Client: A proline sits in a loop of my target, a DUF1573 domain-containing protein from Bacteroidota, and two helices of my 70-residue minibinder meet over it.

The target is: MKKNLIFLLSFVLIGLCSYAQDQGKKVLTNVVNENSNQASFKFEKDEFDFGNLKQGESSTYEFKFTNEGSEPLVISKAEGSCGCTVPVYPKEPIMKGQTAIIKVTFNSTGKSGVQDKTVTITSNAKQNPMVLHMKGIVEKPSEPASTPGTTPK

The starting binder is: SSAYEEALRRFLRALGKYAQYLSEEEIIELIEEFFREMAEAESAEDYEQVGVEMIKKVVIKAEEKKEQQQ

Here is the predicted structure of the unmutated complex.
């Protein structure tokens, strides 16, 4: 394929001198070593317990993380497990050693009982996908009032 | 020079990691843009910025293409 040959020639031209040829082989070897050169999430917490919410209330939590990897961390997508769970994430690359947040809002409208909602984060990090959890209990409206031991309405 | 080499290394690593989702034409375009941007850069900080931005372009483009293949 002629385009593959042109592509290879471009790389060869970058490293044509004998010194650059030796460095080119070492760079290529290092490029295939994925474990030593990758972005990496380190979250303080990967789950948040919002406790008890009344149905219709929202809970927001900021999941703080650090890029502990050696490469810039790029988040390409973050998706909630339902439309009720909305992530906001940084669009800029997160550099080595930098901290950033993923803000997650859970809206309890139309929900009741035990909840475990997730956000799935797609990135170039070692942890891919990365999953965050919003957990808690959504209380049904207590109206109309009922007395203990009587039939519910 | 060392900033230039690091930027190139990081870019090539990202490109190699995501190449399976990219066409030959897309790979060539990314490489051409990288060297065009590096040719305009004049400082170690500029080289680093080009490298970081080109890594972002590789990741985002590859993810878009990956979704289209679904």
């Amino acid at each position: 394929m002629k385009k593959n040959l042109i592509f290879l020639l471009s790389f060869v031209l970058i490293g044509l001198c004998s010194y650059a040829q030796d460095q080119g082989k070492k760079v290529l070897t290092n490029v295939v070593n994925e474990n030593s050169n990758q972005a990496s999430f380190k979250f303080e917490k990967d789950e948040f317990d919002f406790g008890n919410l009344k149905q219709g209330e929202s809970s927001t939590y900021e999941f703080k993380f650090t890029n502990e990897g050696s490469e810039p961390l790029v988040i390409s997508k973050a998706e909630g497990s339902c439309g009720c769970t909305v992530p906001v994430y940084p669009k800029e690359p997160i550099m080595k050693g930098q901290t950033a947040i993923i803000k997650v809002t859970f809206n309890s409208t139309g929900k009741s009982g035990v909840q475990d909602k997730t956000v799935t984060i797609t990135s170039n990090a070692k942890q891919n996908p990365m999953v965050l959890h919003m957990k808690g209990i959504v209380e049904k409206p207590s109206e109309p009032a009922s007395t203990p031991g009587t039939t519910p309405k | 020079s060392s900033a230039y080499e690091e930027a190139l290394r990081r870019f090539l690593r990202a490109l190699g990691k995501y190449a399976q989702y990219l066409s030959e034409e897309e790979i060539i375009e990314l490489i051409e843009e990288f060297f065009r941007e590096m040719a305009e850069a004049e400082s170690a900080e500029d080289y680093e910025q080009v490298g970081v931005e080109m890594i972002k372009k590789v990741v985002i483009k590859a993810e878009e293409k990956k979704e289209q293949q679904q």

How do they fit together?

Consultant: Every structure and outcome here is computed, and none rests on a binding measurement. That proline is target Pro72, touched by binder Arg10 from helix 1 and by Val52 and Ile55 from helix 3. Helix 1 also pairs arginines with target Glu71 and reaches target Asn124. Helix 3 runs from target Met95 and Pro93, across Val74, to Ser76 and Lys77.

Client: What happens if I change binder lysine 17 to arginine, in helix 1?

Consultant: Predicted binding is improved, and this mutant becomes the running best. Lys17 hydrogen-bonds to the backbone of target Asn124. In a shifted pose, Arg17 instead bonds to the backbone of target Asn37 and lies against Gln38, while binder Arg10 comes off Pro72. The charge is the same, so arginine's longer reach and broader hydrogen-bonding tip probably suit this polar loop.

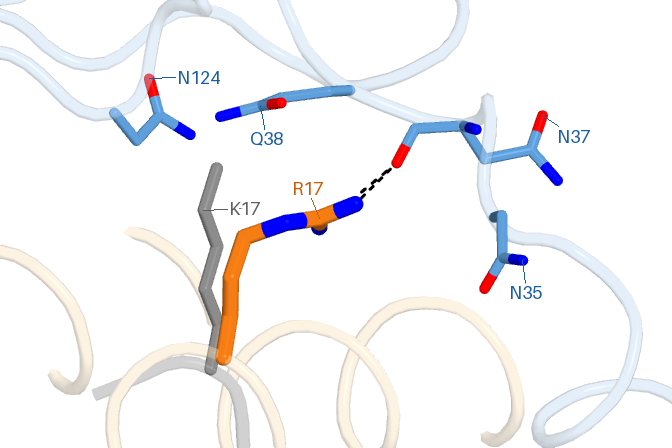
Lysine 17 to arginine, with the old side chain gray, the new one orange, and target Asn35, Asn37, Gln38 and Asn124 blue. Dashes in these pictures mark polar contacts in a single prediction; the text counts only contacts that most of the models share.

Client: And glutamate 63 to leucine, in helix 3?

Consultant: This edit improves predicted binding and is carried forward. Glu63 rests against target Ser76, and Leu63 keeps that contact while adding Ser123. As the binder resettles, its Arg17 meets target Val32, its Ile60 meets Val74, and its Arg13 stops packing against Glu71. Leucine may cover these small strand residues without the cost of stripping water from a charge.

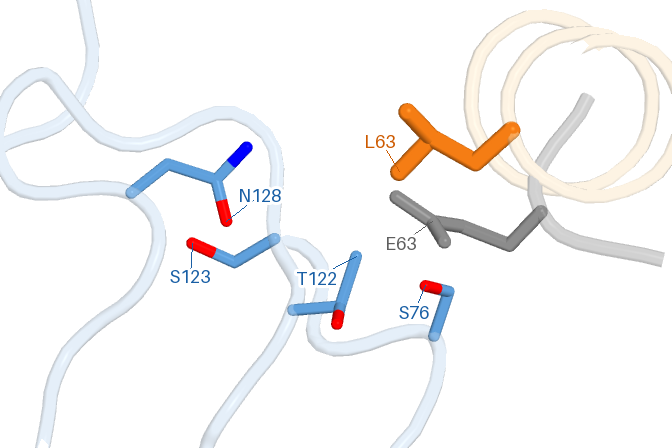
Glutamate 63 to leucine, beside target Ser76, Thr122, Ser123 and Asn128.

Client: Suppose I combine valine 52 to asparagine with isoleucine 60 to valine, both in helix 3.

Consultant: Predicted binding is greatly reduced. Asn52 still sits against target Pro93 and Met95, but offers a polar amide to nonpolar neighbors. The shorter Val60 only grazes target Val74 and Ser76, where isoleucine makes fuller contact. The pose moves, and helix 1 loses its hydrogen bonds to the backbone of target Ser70 and Asn37. Either edit could be responsible, and neither is kept.

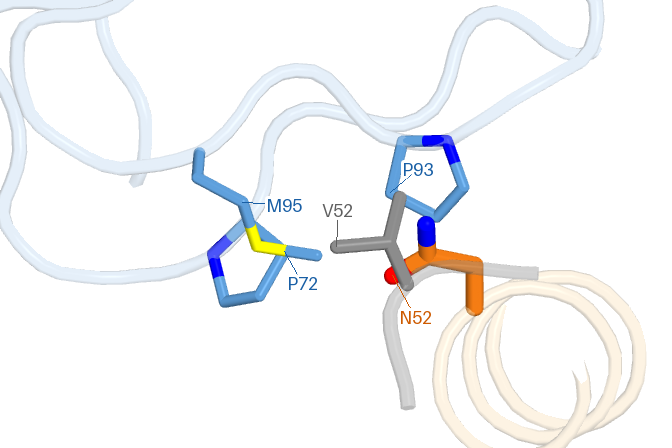
Valine 52 to asparagine, with target Pro72, Pro93 and Met95.

Client: How about valine 59 to serine, in the same helix?

Consultant: That sharply reduces predicted binding. Ser59 touches target Val74 and Asn124, as valine does, and even adds a hydrogen bond to Asn124. However, binder Arg10 and Arg17 lose their bonds to the target backbone. The new bond apparently cannot replace valine's branched, nonpolar bulk beside Val74.

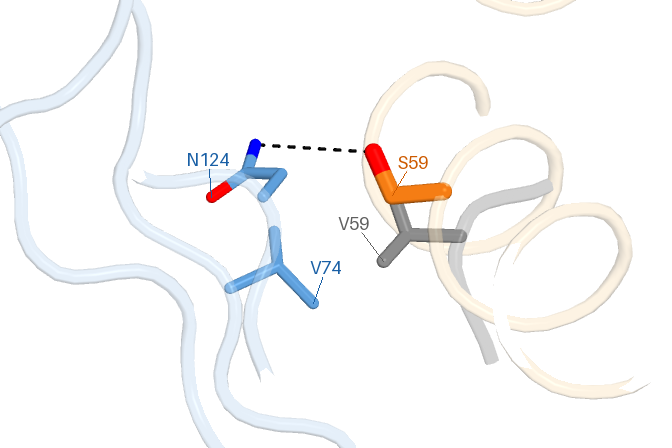
Valine 59 to serine, next to target Val74 and Asn124.

Client: What of phenylalanine 35 to tyrosine in helix 2, with glutamate 53 to tyrosine in helix 3?

Consultant: Predicted binding is essentially unchanged, so the running best stands. Phe35 touches target Leu9, whereas neither tyrosine finds a lasting partner in the shifted pose. That suggests the Leu9 contact, away from the main site, contributes little.

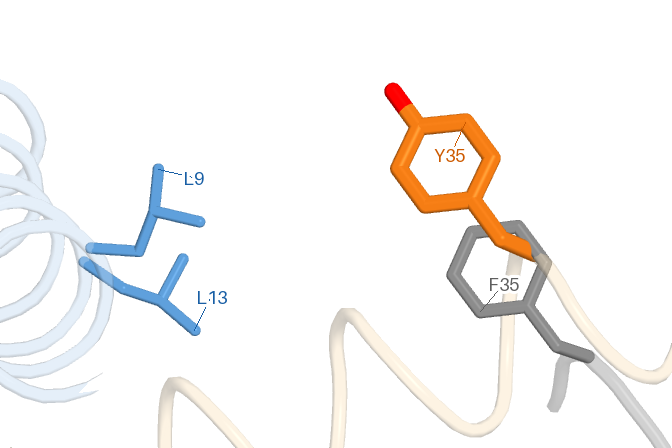
Phenylalanine 35 to tyrosine, with target Leu9 and Leu13.

Client: Take tyrosine 4 to leucine in helix 1, together with valine 52 to tyrosine.

Consultant: For this mutant, predicted binding is much reduced. Leu4 gives up the contact Tyr4 has with target Leu5. Tyr52 stays on target Pro93 and Met95, but the binder moves, breaking the salt bridge from its Arg13 to Glu71 and the hydrogen bond from its Arg10 to Ser70. The ring may be too large for valine's place, though the two edits cannot be separated.

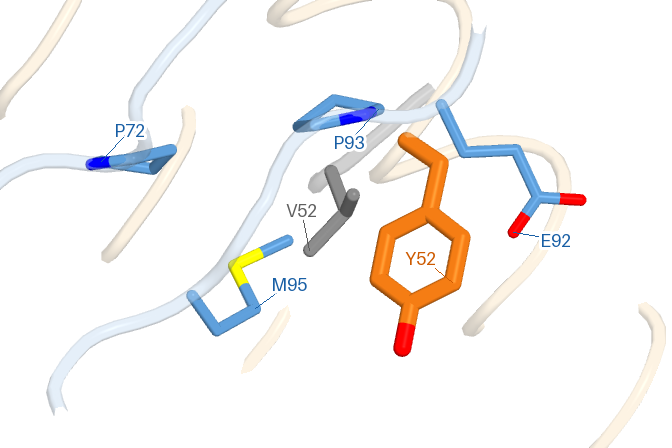
Valine 52 to tyrosine, among target Pro72, Glu92, Pro93 and Met95.

Client: What does arginine 17 to leucine do?

Consultant: It reduces predicted binding by a wide margin. Arg17 lies against target Val32 and Gln38 and bonds to the Asn37 backbone. Leu17, in an altered pose, trades all that for contact with target Glu71. Its side chain can neither donate a hydrogen bond nor complement an acid, which likely explains the loss.

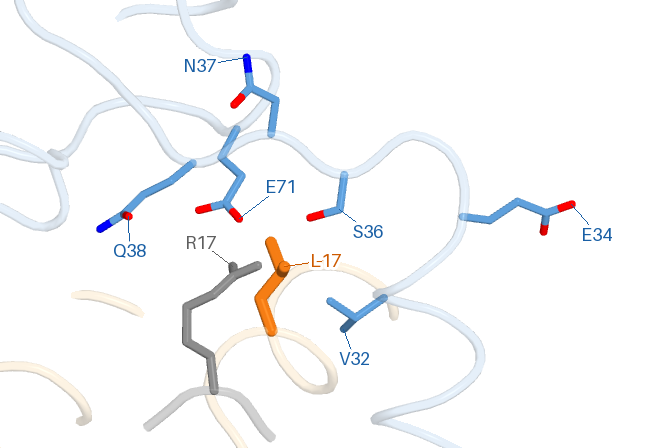
Arginine 17 to leucine, with target Val32, Asn37, Gln38 and Glu71.

Client: And arginine 17 to glutamate, paired with glutamate 48 to phenylalanine in helix 3?

Consultant: Predicted binding is strongly reduced. Phe48 settles against target Met95, which Glu48 only brushes, but Glu17 retains just a faint touch on target Gln38. Reversing the charge near target Glu71 is a plausible cause, although the pair leaves phenylalanine's own effect unknown.

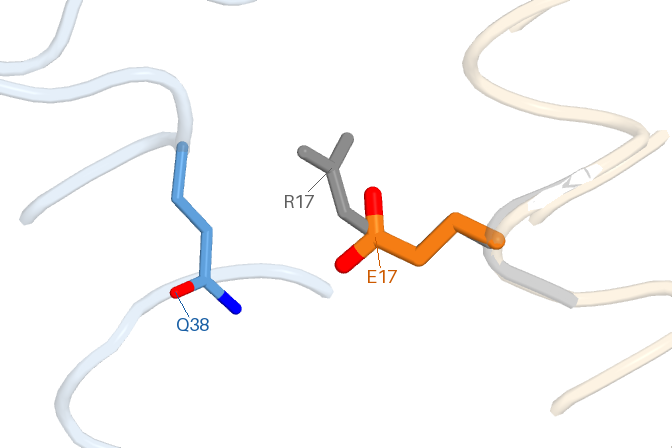
Arginine 17 to glutamate near target Gln38, with the old binder overlaid on the new pose.

Client: One place along helix 1, what about tyrosine 18 to aspartate?

Consultant: The result is a large reduction in predicted binding. Tyr18 leans on target Asn124, while Asp18 holds no stable contact. The pose changes, and binder Arg13 leaves target Asn37. The missing ring need not be the cause, since aspartate also brings a negative charge and tends to destabilize helices.

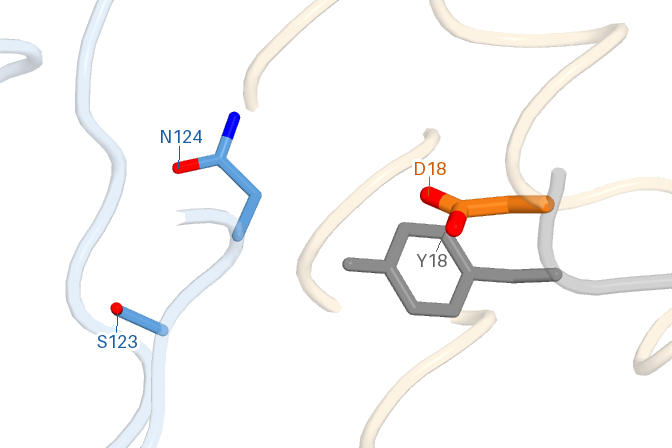
Tyrosine 18 to aspartate, beside target Ser123 and Asn124.

Client: How does leucine 63 to tyrosine fare?

Consultant: Predicted binding is severely reduced. Leu63 fits against target Ser76 and Ser123, but the mutant cannot be placed reliably on the target, so there are no new contacts to interpret. Crowding by the long, rigid ring is only a guess.

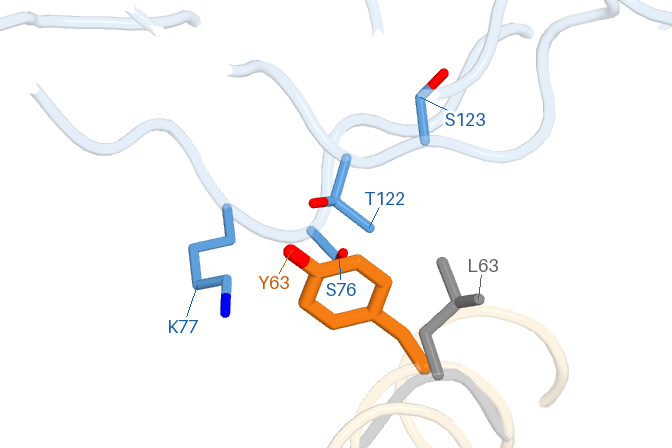
Leucine 63 to tyrosine, overlaid on the earlier pose, with target Ser76, Lys77, Thr122 and Ser123.

Client: Consider serine 1 to aspartate, at the binder's tip, with arginine 17 to lysine.

Consultant: Together they reduce predicted binding. Residue 1 has no regular partner in either form. Lys17 keeps the bond to the target Asn37 backbone in a shifted pose, but loses Val32 and Gln38. This agrees with the earlier preference for arginine over lysine, though Asp1 may contribute.

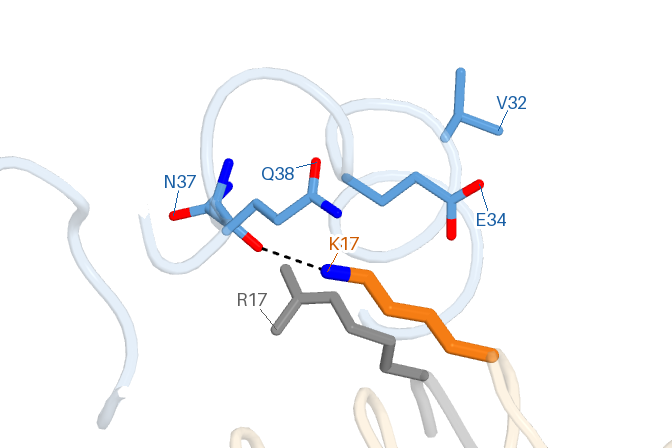
Arginine 17 to lysine, with target Val32, Glu34, Asn37 and Gln38.

Client: What about alanine 14 to valine, in helix 1?

Consultant: Predicted binding is improved, and Val14 joins Arg17 and Leu63 in the running best. Ala14 has no consistent target contact, and valine only skims Glu71. Binder Arg10 loses its bond to target Ser70. Arg17 leaves target Val32 and Asn37, and now has a hydrogen bond to Asn35 and a salt bridge with Glu71. These exchanges do not clearly explain the gain.

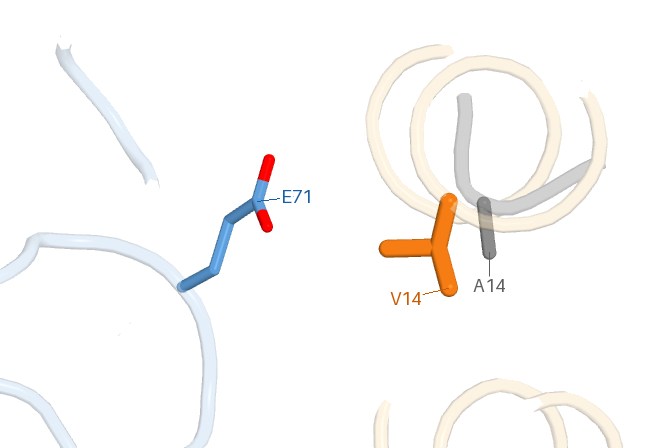
Alanine 14 to valine, near target Glu71.

Client: On that background, what follows from arginine 17 to tyrosine?

Consultant: A steep reduction in predicted binding. Arginine engages target Asn35, Gln38 and Glu71, whereas the tyrosine mutant has no trustworthy placement. A neutral ring cannot form the salt bridge, which may be part of the reason.

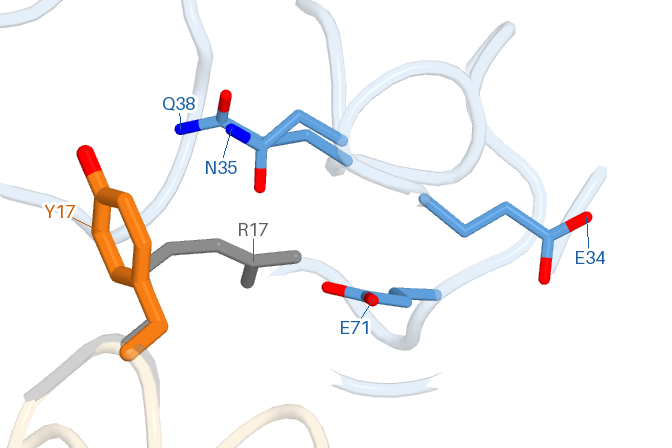
Arginine 17 to tyrosine, overlaid on the earlier pose, with target Glu34, Asn35, Gln38 and Glu71.

Client: And arginine 17 to asparagine?

Consultant: Here too, predicted binding is greatly reduced. Asn17 makes only glancing contact with target Val32, Ser36, Asn37 and Glu71. The binder shifts, lifting its Val52 off Pro72 and its Leu63 off Ser76. Polarity alone seems insufficient without arginine's length and charge.

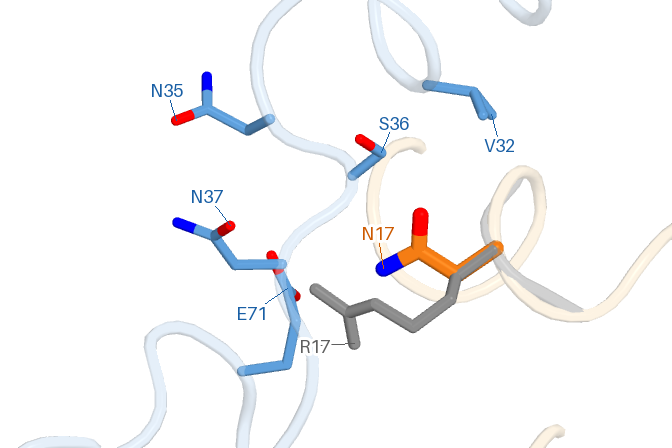
Arginine 17 to asparagine near target Val32, Ser36, Asn37 and Glu71, with the old binder overlaid on the new pose.

Client: What if arginine 13 to alanine comes with tyrosine 18 to serine, both in helix 1?

Consultant: The pair improves predicted binding, and both edits are carried forward. In the preceding design, Arg13 touches target Val31 and pairs with Glu34; Ala13 sits against Glu71 instead. Ser18 gives up tyrosine's contact with target Asn124. In the new pose, binder Arg10 gains packing against Met95, Val14 against Pro72 and Arg17 against Glu71, while binder Val52 leaves Pro72 and Met95, and Lys56 leaves Val74.

Smaller side chains may let helix 1 settle onto the proline's loop, but neither edit can take the credit alone. The ring at 18 is dispensable here, hinting that Asp18's trouble lies partly in aspartate itself.

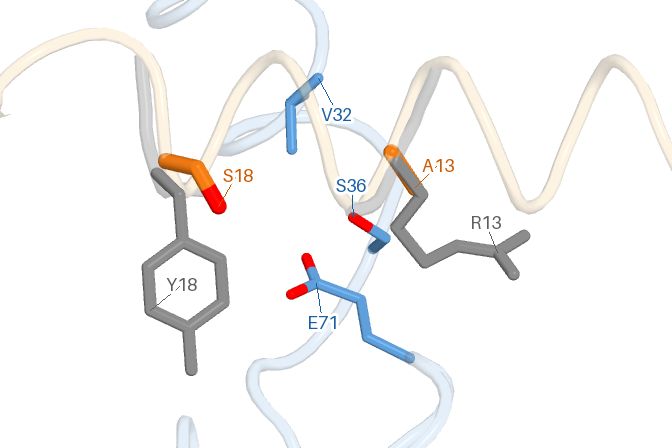
Arginine 13 to alanine and tyrosine 18 to serine, with target Val32, Ser36 and Glu71 and the old binder overlaid on the new pose.

Client: How does glycine 16 to tyrosine, also in helix 1, compare?

Consultant: It leaves predicted binding about unchanged and is not kept. Gly16 has no persistent partner, while Tyr16 meets target Lys2, Leu5 and Ile6. With the pose shifted, binder Ser1 bonds to target Tyr19, and binder Arg9 and Leu12 touch Val27. All these partners lie in the target's N-terminal stretch, which may be too mobile to reward extra contact.

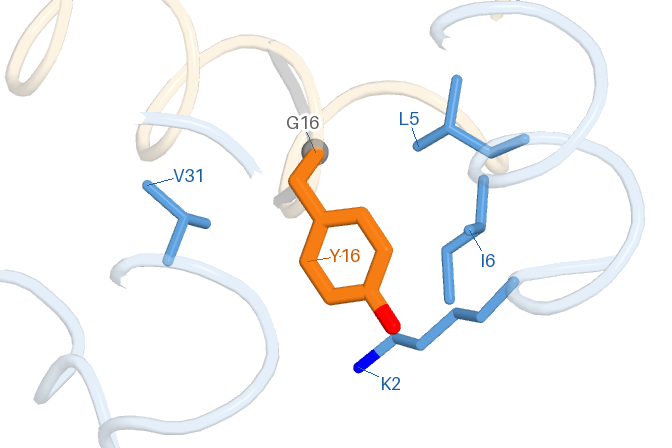
Glycine 16 to tyrosine near target Lys2, Leu5, Ile6 and Val31, with the old binder overlaid on the new pose.

Client: And serine 23 to tyrosine, in a binder loop, plus leucine 63 to asparagine?

Consultant: Predicted binding is reduced. Neither residue at 23 engages the target steadily. Asn63 exchanges leucine's contact with target Ser123 for one with Thr122 and a hydrogen bond to Ser76. The accompanying shift pulls binder Ile55 off target Pro93 and brings binder Glu53 near the like-charged target Glu92. This fits a preference for a nonpolar residue at 63, without isolating it.

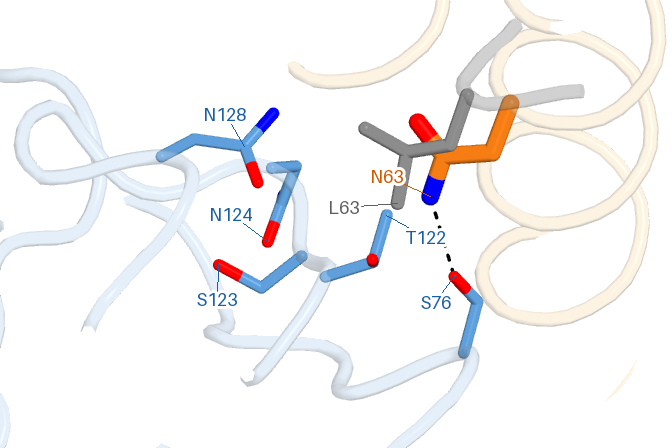
Leucine 63 to asparagine, with target Ser76, Thr122, Ser123, Asn124 and Asn128.

Client: What comes of alanine 19 to glycine, in helix 1?

Consultant: Predicted binding is practically unchanged, and alanine stays. The pose moves, but neither residue maintains contact with the target, so the methyl group seems to matter little to the interface.

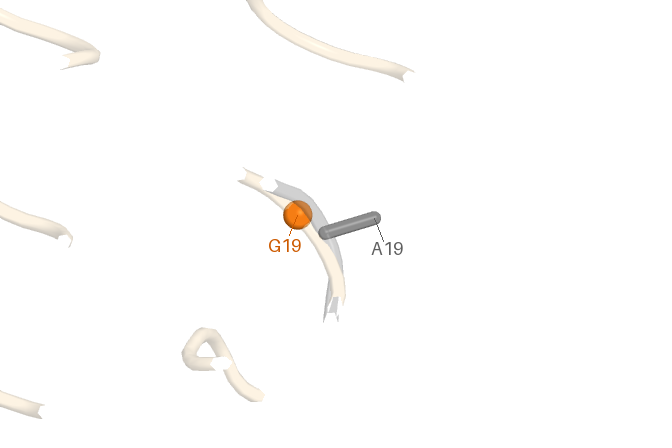
Alanine 19 to glycine, with the old binder overlaid on the new pose and no target residue near enough to draw.

Client: Which design comes out best overall?

Consultant: The one carrying arginine 13 to alanine, alanine 14 to valine, lysine 17 to arginine, tyrosine 18 to serine and glutamate 63 to leucine. Its predicted binding is greatly improved over the start, and its interface is modelled with confidence.

Its sequence is: SSAYEEALRRFLAVLGRSAQYLSEEEIIELIEEFFREMAEAESAEDYEQVGVEMIKKVVIKALEKKEQQQ

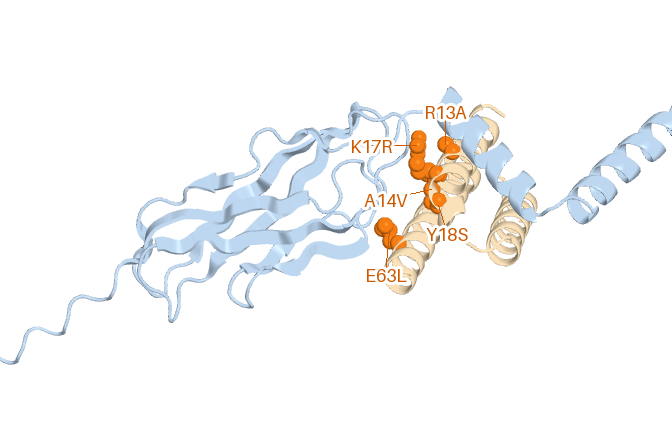
The whole final complex, with the target pale blue, the binder pale orange and side chains that differ from the start as orange spheres.

Client: So what does this target want from a binder?

Consultant: On helix 1, the predictions favor arginine at 17 over every alternative tried. In the best design it pairs with target Glu71, lies against Gln38 and bonds to the Ser36 backbone. Binder Arg10 and Val14 cover target Pro72, and small residues at 13 and 18 are favored as a pair.

On helix 3, they favor modestly sized nonpolar side chains: Val52 on target Pro93, Ile55 on Pro72 and Pro93, Val59 on Val74 and Asn124, and Leu63 on Ser123. Binder Lys56 also rests on Pro93, and Glu67 pairs with target Lys77, though positions 10, 55, 56 and 67 are never varied.

The predictions argue against replacing Arg17, and against aspartate at 18, serine at 59, and glutamate or tyrosine at 63. Less certainly, because the edits come in pairs, they disfavor asparagine or tyrosine at 52 and asparagine at 63. Extra contact with the target's N-terminal stretch brings no predicted benefit, and along helix 3 they favor keeping nonpolar packing over trading it for a hydrogen bond.